# Mutations in a minibinder against an Actinomycetota metal-binding protein

The target was a metal-binding protein from Actinomycetota.

Target sequence: MASALVVNVLDLLRRPGAKKSVTVVAKADVFDFADSRINVGADVEIDIELESSVSGLVASGGAQVEWASMCRRCLRPVEGVADGEIDEVFARGMPARPVAAASEHTSLETETEPIVGDQIDFTLLVREAVLLAVPDAPLCRTDCPGLCPQCGADRASTTCSCVVETRDPRWAALDALRGQLDDTVE

Starting binder: SERRAAAEAQLRRILRVIFDEAARDGAPLRVIFLELRESLLELGNMFFFEAGLRFYREAAAEHRRRQ

Folding the sequences together gives this model.
Amino acid sequence: MASALVVNVLDLLRRPGAKKSVTVVAKADVFDFADSRINVGADVEIDIELESSVSGLVASGGAQVEWASMCRRCLRPVEGVADGEIDEVFARGMPARPVAAASEHTSLETETEPIVGDQIDFTLLVREAVLLAVPDAPLCRTDCPGLCPQCGADRASTTCSCVVETRDPRWAALDALRGQLDDTVE
Amino acid sequence: SERRAAAEAQLRRILRVIFDEAARDGAPLRVIFLELRESLLELGNMFFFEAGLRFYREAAAEHRRRQ
Repeated sequence: MASALVVNVLDLLRRPGAKKSVTVVAKADVFDFADSRINVGADVEIDIELESSVSGLVASGGAQVEWASMCRRCLRPVEGVADGEIDEVFARGMPARPVAAASEHTSLETETEPIVGDQIDFTLLVREAVLLAVPDAPLCRTDCPGLCPQCGADRASTTCSCVVETRDPRWAALDALRGQLDDTVE
Repeated sequence: SERRAAAEAQLRRILRVIFDEAARDGAPLRVIFLELRESLLELGNMFFFEAGLRFYREAAAEHRRRQ
């Protein structure tokens, strides 16, 4: 099954200095974001410029998708557009990624990705760029006063006389999980 | 993986205790959600974050049915 995210680059590989523009719109489910902030039917708009060099190809550009979440402090709906930046170098003629890159993302300091069969598949690159760009804890406004921890009143629009100002201390029990399942390969 | 499944089970046990106690104490569900979400963000782990949100949806639905 052919994908618009798989780009033939043979002409670029033959002509150092040549450029090619890649403009693609794909549904979010193509990327398997596994992220509830991105609707599977949302359009991901991808604009990449490829430039041939003596050492391979340089891809630069971006990928944009709408996201929707709730304010970190008051839970009002918040939405926006994530603009994932793409800046990647592909090695000329390399058949496969180094084994270390597959299991140790820190080894991605090798600033190159392989080109297989004169093609580049941008699916994973776009996925990573978008996920980095979606805000983890957006606010509806910079100074959002949040909810009253006792009655749940929205402090931006309601005044309550509750005196409790602190978060429930029982949530500290989650500290037992801190550090488990590090962000390394698992 | 077995490691992820064990970690998720531990997360769910901890969250169950906190949720049930907070709800029993009369905390509004939206306050429980906010504090749960903030605590998951502080862990800095996307797997726990998504698993914890799934837990909340289930627990809140159960709580509403009992109302």

All structures and outcomes here were computed, and none was confirmed by experiment.

## 1. Ser39Trp + Glu50Ile

Binder Ser39, in helix 2, hydrogen-bonded to target Arg167 and lay against Trp171, while binder Glu50, in helix 3, sat near the like charge of target Asp35. The Ser39Trp + Glu50Ile complex was predicted to bind far less tightly than the starting design, which remained the incumbent, the best so far. No reliable pose emerged. Tryptophan may have been too bulky, but neither mutation could be blamed separately.

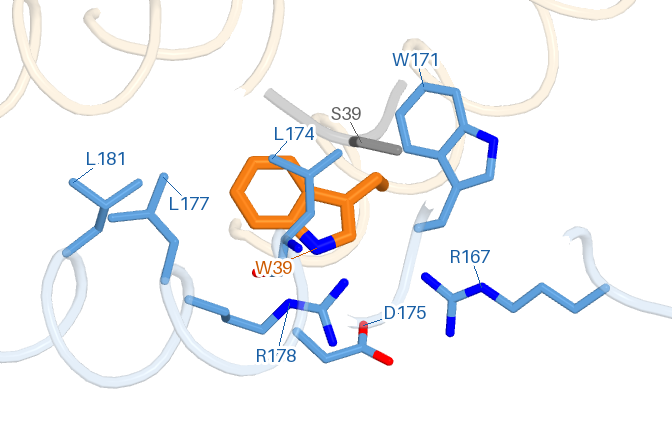
Ser39Trp near target Arg167, Trp171 and Leu174, with the old side chain gray, the new one orange and target residues blue. Only one of the repeated predictions is pictured each time, with dashes for its possible hydrogen bonds; the description keeps to bonds found in a majority of the models.

## 2. Ala7Arg + Met46Arg

Binder Ala7, in helix 1, rested on target Leu181, and binder Met46, in helix 3, only grazed target Arg37. The predicted outcome was a large gain in binding, and this design became the incumbent. Arg7 hydrogen-bonded to target Gln180, while Arg46 formed salt bridges with target Asp35 and Asp136 despite the nearby target Arg37. Binder Glu50 also settled against target Ser36. The new polar partnerships plausibly explained the gain, though each arginine's share was unresolved.

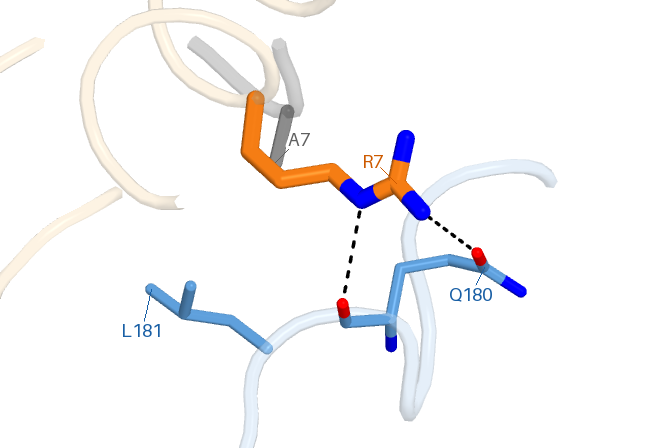
Ala7Arg beside target Gln180 and Leu181.

## 3. Arg46Gln + Glu50Arg

Binder Arg46 paired with target Asp35 and Asp136, and binder Glu50 hydrogen-bonded to the side chain and backbone of target Ser36. The variant was expected to bind less tightly than the incumbent and was dropped. Gln46 offered only a hydrogen bond to target Asp136. Arg50 touched target Asp35 and Leu131 but approached the positive Arg127. Moving the charge along helix 3 apparently did not compensate for the lost salt bridges and hydrogen bonds.

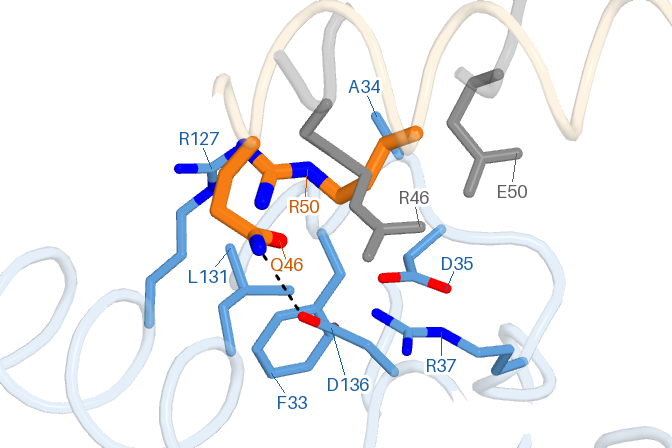
Arg46Gln + Glu50Arg near target Asp35, Arg127, Leu131 and Asp136.

## 4. Arg3Lys

Binder Arg3, near the start of helix 1, hydrogen-bonded to the backbone of target Gln180. With lysine adopted, the target would be held about equally tightly, according to the prediction, so the incumbent stayed. Lys3 gave up that bond and lay against target Leu181. Either long, positive side chain seemed adequate here.

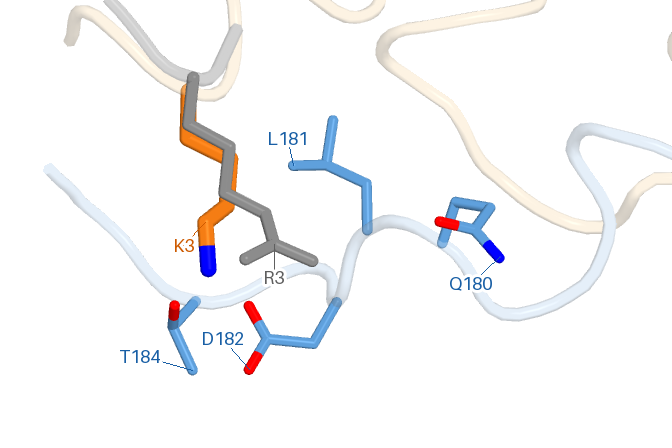
Arg3Lys beside target Gln180 and Leu181.

## 5. Ala22Leu

Binder Ala22, in helix 1, scarcely reached target Asp168 and Arg170. When leucine was introduced, predicted binding improved, and the mutation was carried forward. Leu22 packed against both residues and against target Trp171, probably filling space that alanine had left empty. Farther away, binder Arg4 gained a salt bridge with target Glu186.

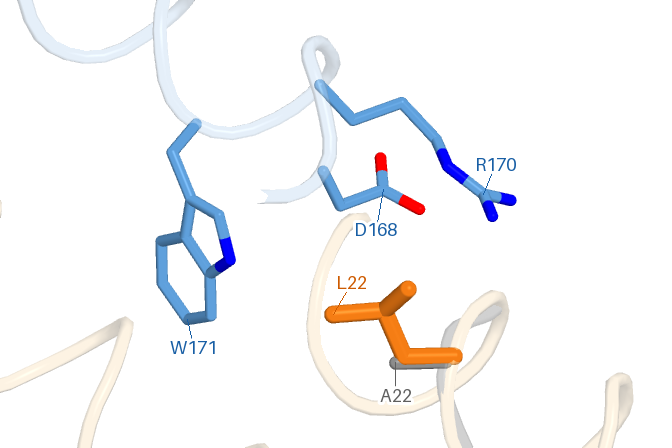
Ala22Leu among target Asp168, Arg170 and Trp171.

## 6. Arg7Gln + Gln10Ile

In helix 1, binder Arg7 hydrogen-bonded to target Gln180 and touched Leu181, while binder Gln10 lay on target Leu177. The new complex was predicted to bind about as tightly as the incumbent, which was retained. Gln7 kept the contact with Leu181, and Ile10 that with Leu177. The hydrogen bond to Gln180 therefore looked dispensable, unless the more hydrophobic isoleucine had offset its loss.

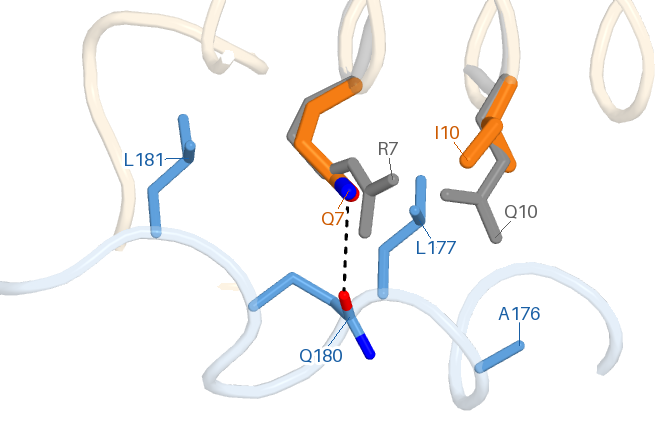
Arg7Gln + Gln10Ile beside target Leu177, Gln180 and Leu181.

## 7. Glu50Gln

Binder Glu50 hydrogen-bonded to target Ser36 while sitting close to the negative Asp35 in the same loop. The computed outcome of Glu50Gln was a loss of binding, and glutamate stayed. Gln50 hydrogen-bonded to Asp35 but no longer engaged Ser36. A carboxylate is a strong hydrogen-bond acceptor, and its hold on the serine seemed worth more than relief from the repulsion.

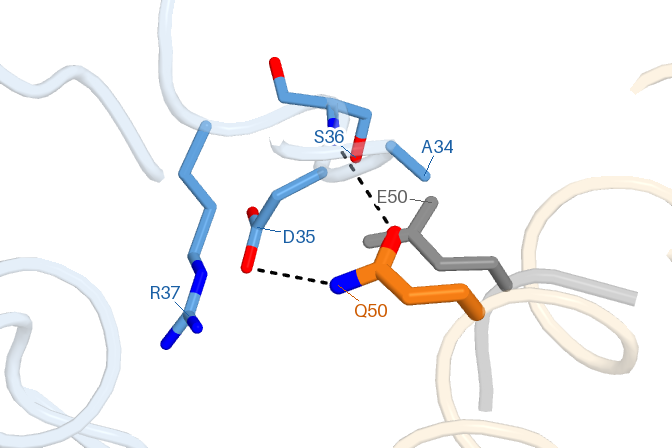
Glu50Gln beside target Asp35 and Ser36.

## 8. Arg46Asp

In the incumbent, binder Arg46 packed against target Asp35 and formed a salt bridge with it. The Arg46Asp variant was expected to bind far less tightly and was rejected. Asp46 found no lasting partner, and the binder shifted, losing contacts with target Met70, Cys151 and Arg170. A short, negative side chain was probably ill-suited to facing an aspartate.

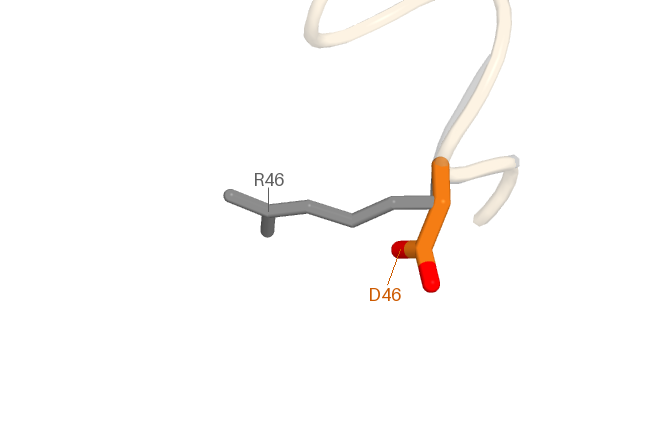
Arg46Asp, with the old binder laid onto the new pose and no target residue close enough to draw.

## 9. Glu35Leu

Binder Glu35, in helix 2, touched target Arg167 and hydrogen-bonded to Trp171 and the backbone of Asp168. Were leucine adopted, the prediction indicated, the target would be held far more weakly, so the incumbent stood. Leu35 retained only packing against Trp171, which binder Ile32 ceased to touch. The site appeared to need a hydrogen-bond acceptor, which a hydrocarbon side chain could not supply.

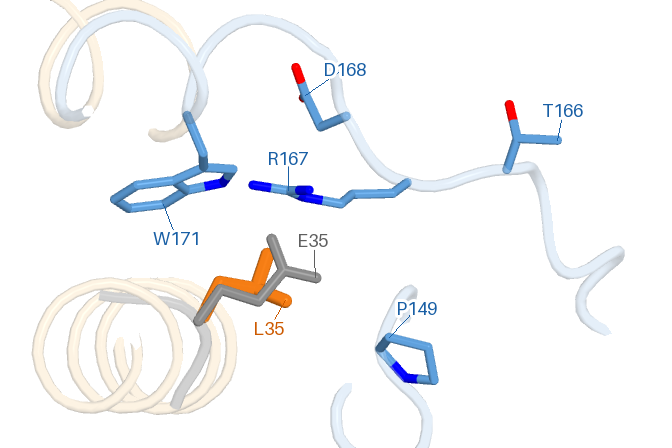
Glu35Leu near target Arg167, Asp168 and Trp171.

## 10. Glu21Tyr

Binder Glu21, in helix 1, lay against target Arg170 and formed a salt bridge with it. When tyrosine was introduced, predicted binding declined sharply, and the design was discarded. The complex had no dependable pose from which to read contacts. Loss of the negative charge opposite Arg170 was a likely cause.

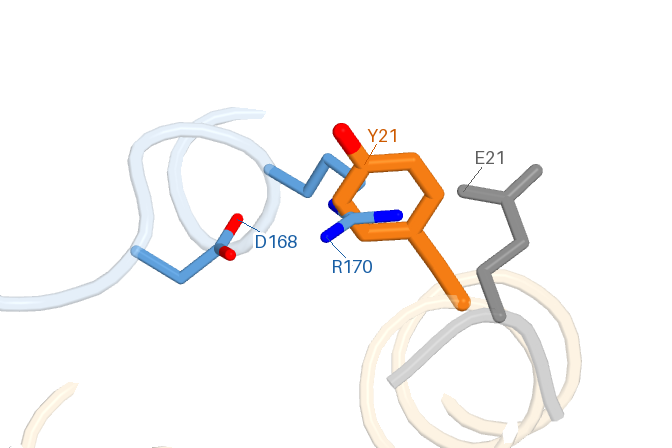
Glu21Tyr, laid onto the earlier design's pose, beside target Asp168 and Arg170.

## 11. Arg30Ser + Glu38Tyr

In helix 2, binder Arg30 rested on target Leu147, while binder Glu38 paired with target Arg72 and touched Arg167. The resulting complex was predicted to bind far less tightly than the incumbent and was set aside. Ser30 made no persistent contact, Tyr38 touched only Arg167, and the binder moved. Lost packing, the lost salt bridge or both could have been responsible.

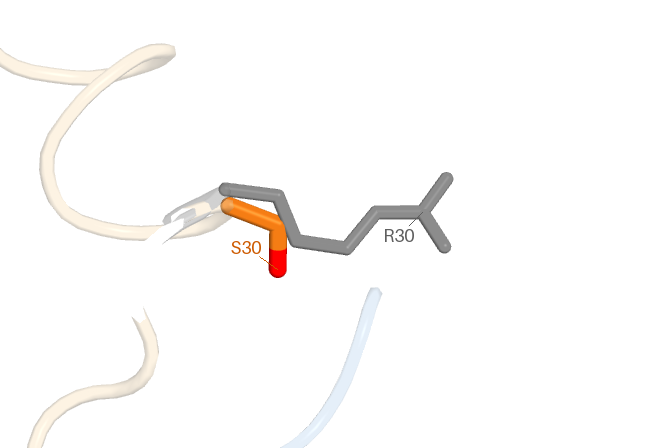
Arg30Ser, with the old binder laid onto the new pose and no target residue near enough to show.

## 12. Glu50Ala

Binder Glu50 lay against target Asp35 and hydrogen-bonded to Ser36. The predicted outcome of Glu50Ala was a large loss of binding, leaving the incumbent in place. Ala50 had no stable contact with the target, and binder Arg46 lost its salt bridge to target Asp35. Glutamate may thus have both held this loop and positioned it for the arginine.

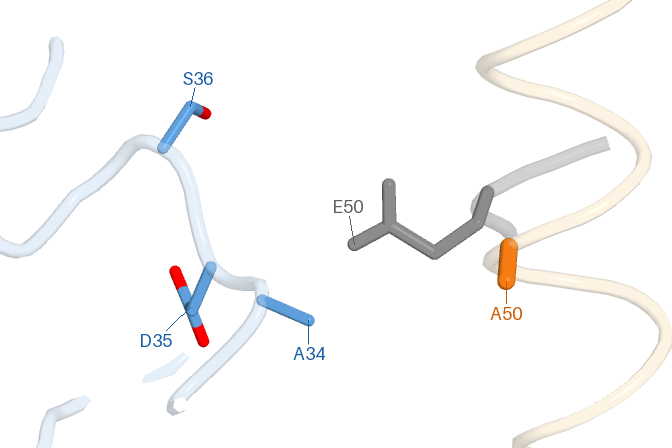
Glu50Ala near target Ala34, Asp35 and Ser36.

## 13. Leu34Arg + Leu43Val

In helix 2, binder Leu34 nestled against target Arg73, Leu75 and Leu147, and binder Leu43 against target Leu177 and Arg178. The variant was expected to bind far less tightly and was not kept. Arg34 made no consistent contact, whereas Val43 still packed, now against target Leu174 and Leu177. A positive charge among two leucines and an arginine was the likelier fault, though it was not tested alone.

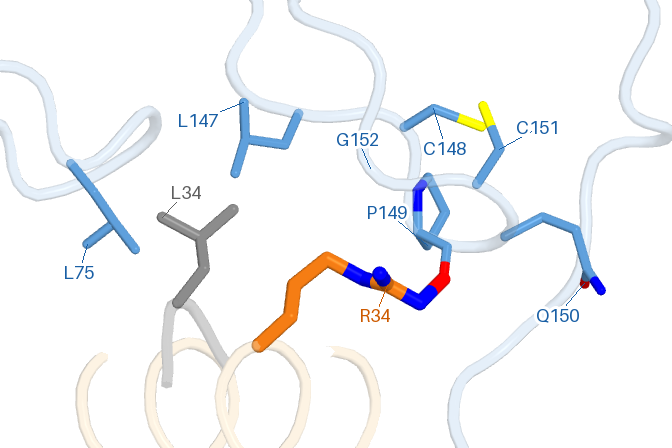
Leu34Arg near target Leu75, Leu147 and Pro149.

## 14. Leu34His + Phe48Tyr

Binder Leu34 occupied the patch formed by target Arg73, Leu75 and Leu147, while binder Phe48, in helix 3, covered target Leu177 and Leu181. With both mutations, the modelled hold on the target was far weaker, and the incumbent remained. The pose changed and His34 reached only target Pro149, while Tyr48 preserved both leucine contacts. This again suggested a need for hydrophobic packing at position 34, without clearing the tyrosine.

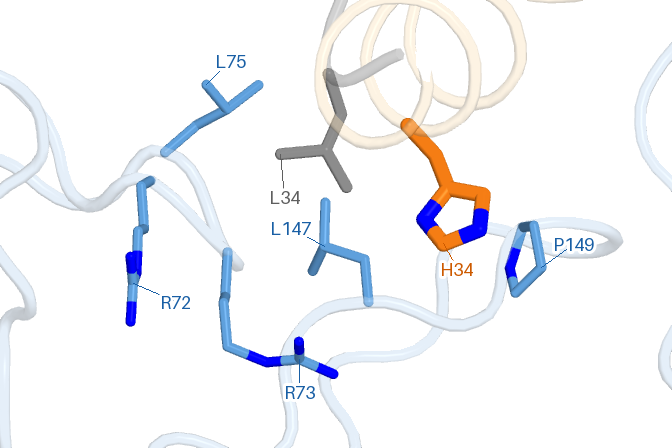
Leu34His near target Arg73, Leu75, Leu147 and Pro149.

## 15. Glu21Val + Leu36Phe

Binder Glu21 formed a salt bridge with target Arg170, and binder Leu36, in helix 2, leaned on target Trp171. When both mutations were introduced, predicted binding fell steeply, and the pair was rejected. No trustworthy pose was obtained. Valine, like tyrosine, removed the charge facing Arg170, but the phenylalanine could also have contributed.

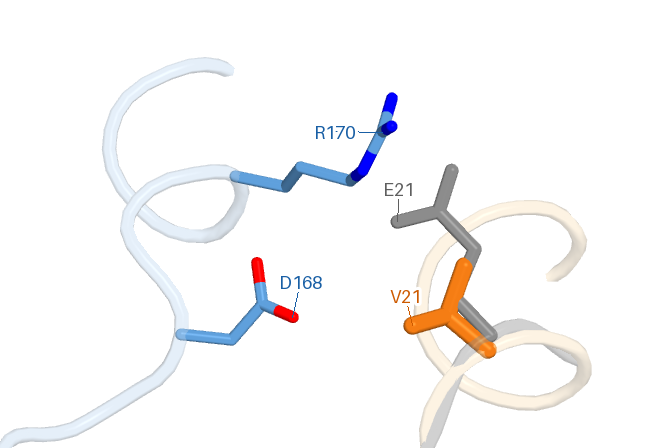
Glu21Val beside target Asp168 and Arg170.

## 16. Leu36Phe

Binder Leu36, which packed against target Trp171, was now mutated alone. The complex was predicted to bind less tightly than the incumbent, so leucine stayed. Phe36 still touched Trp171, but binder Ile32 no longer did, suggesting that the ring crowded a close fit. The loss was smaller than in design 15, implicating Glu21Val in that larger decline.

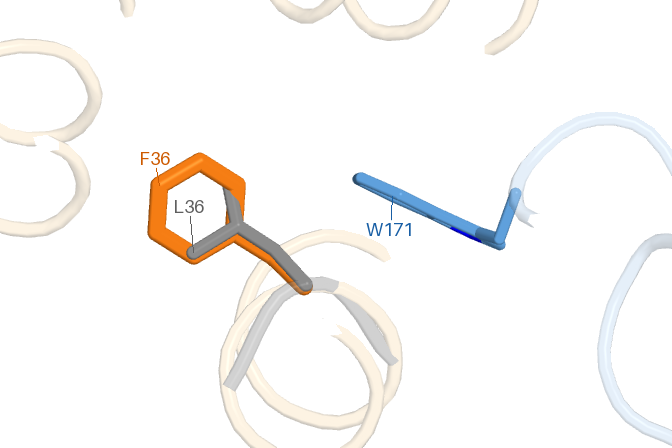
Leu36Phe beside target Trp171.

## 17. Arg46Ile

Binder Arg46 reached from helix 3 to pair with target Asp35. The computed outcome of Arg46Ile was a large loss of binding, and arginine was retained. Ile46 made no sustained contact, and binder Arg37 lost its hydrogen bond to target Ser69. Together with the methionine, glutamine and aspartate designs, this suggested that the position needed both length and positive charge.

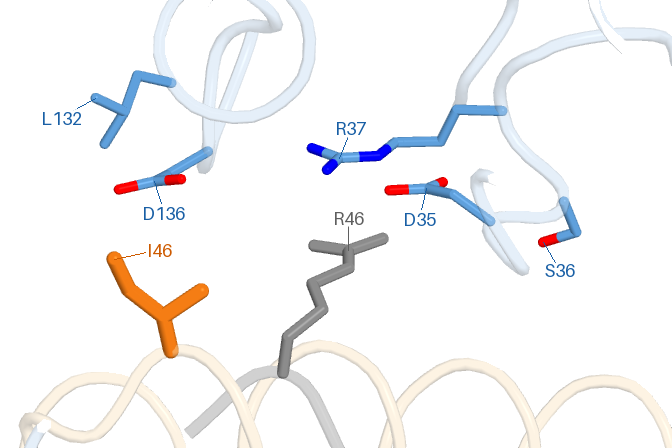
Arg46Ile near target Asp35, Arg37 and Asp136.

## 18. Phe33Gln

Binder Phe33, in helix 2, lay against Met70 and Leu75 in the target's strands. The Phe33Gln variant was expected to bind more tightly and became the incumbent. Gln33 kept the contact with Leu75, while binder Arg37 took over the packing against Met70. The slimmer side chain may have made room for that arginine, but the contacts did not clearly explain the gain.

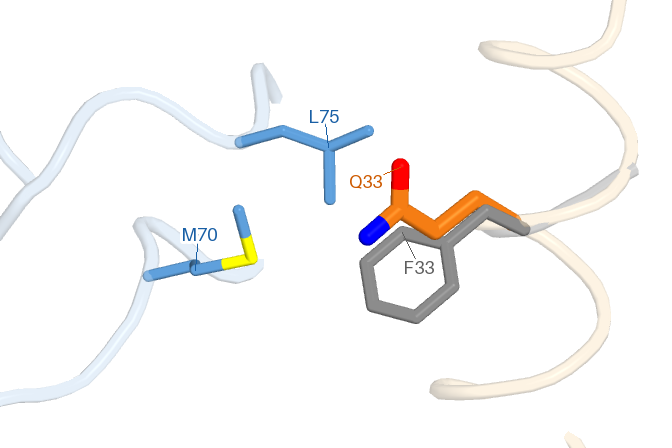
Phe33Gln beside target Met70 and Leu75.

## The best design and the target's preferences

The best design carried Ala7Arg + Ala22Leu + Phe33Gln + Met46Arg. It had a confidently modelled interface and was predicted to bind far more tightly than the starting binder.

Final binder: SERRAAREAQLRRILRVIFDELARDGAPLRVIQLELRESLLELGNRFFFEAGLRFYREAAAEHRRRQ

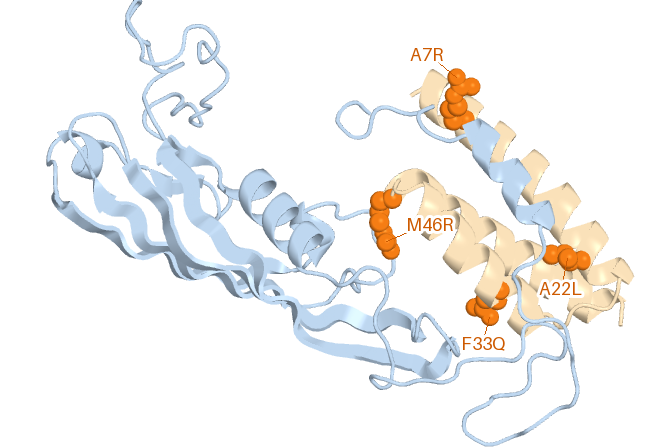
The final complex, with the target pale blue, the binder pale orange and side chains differing from the start shown as orange spheres.

The predictions favored hydrophobic cover along the target's Trp171, Leu174, Leu177 and Leu181, supplied by binder Leu11, Ile14, Leu15, Ile18, Ile32, Leu36, Phe47 and Phe48, most of which were never varied. Beside Trp171, leucine was preferred to alanine at binder position 22 and to phenylalanine at 36. On the target's Leu75 and Leu147 patch, designs keeping binder Leu34 fared better, although its replacements always came with a second mutation.

Around this packing, the predictions favored specific polar partners: binder Glu21 for target Arg170, binder Glu35 for target Trp171 and the Asp168 backbone, binder Arg46 for target Asp35, and binder Glu50 for target Ser36. Glutamine was preferred to phenylalanine at binder position 33, while positions 3, 7 and 10 tolerated the mutations tried. The changes to avoid, on this computed evidence, were removing those charged partners, adding bulk at position 36, and correcting an apparent charge repulsion at the cost of the hydrogen bonds beside it.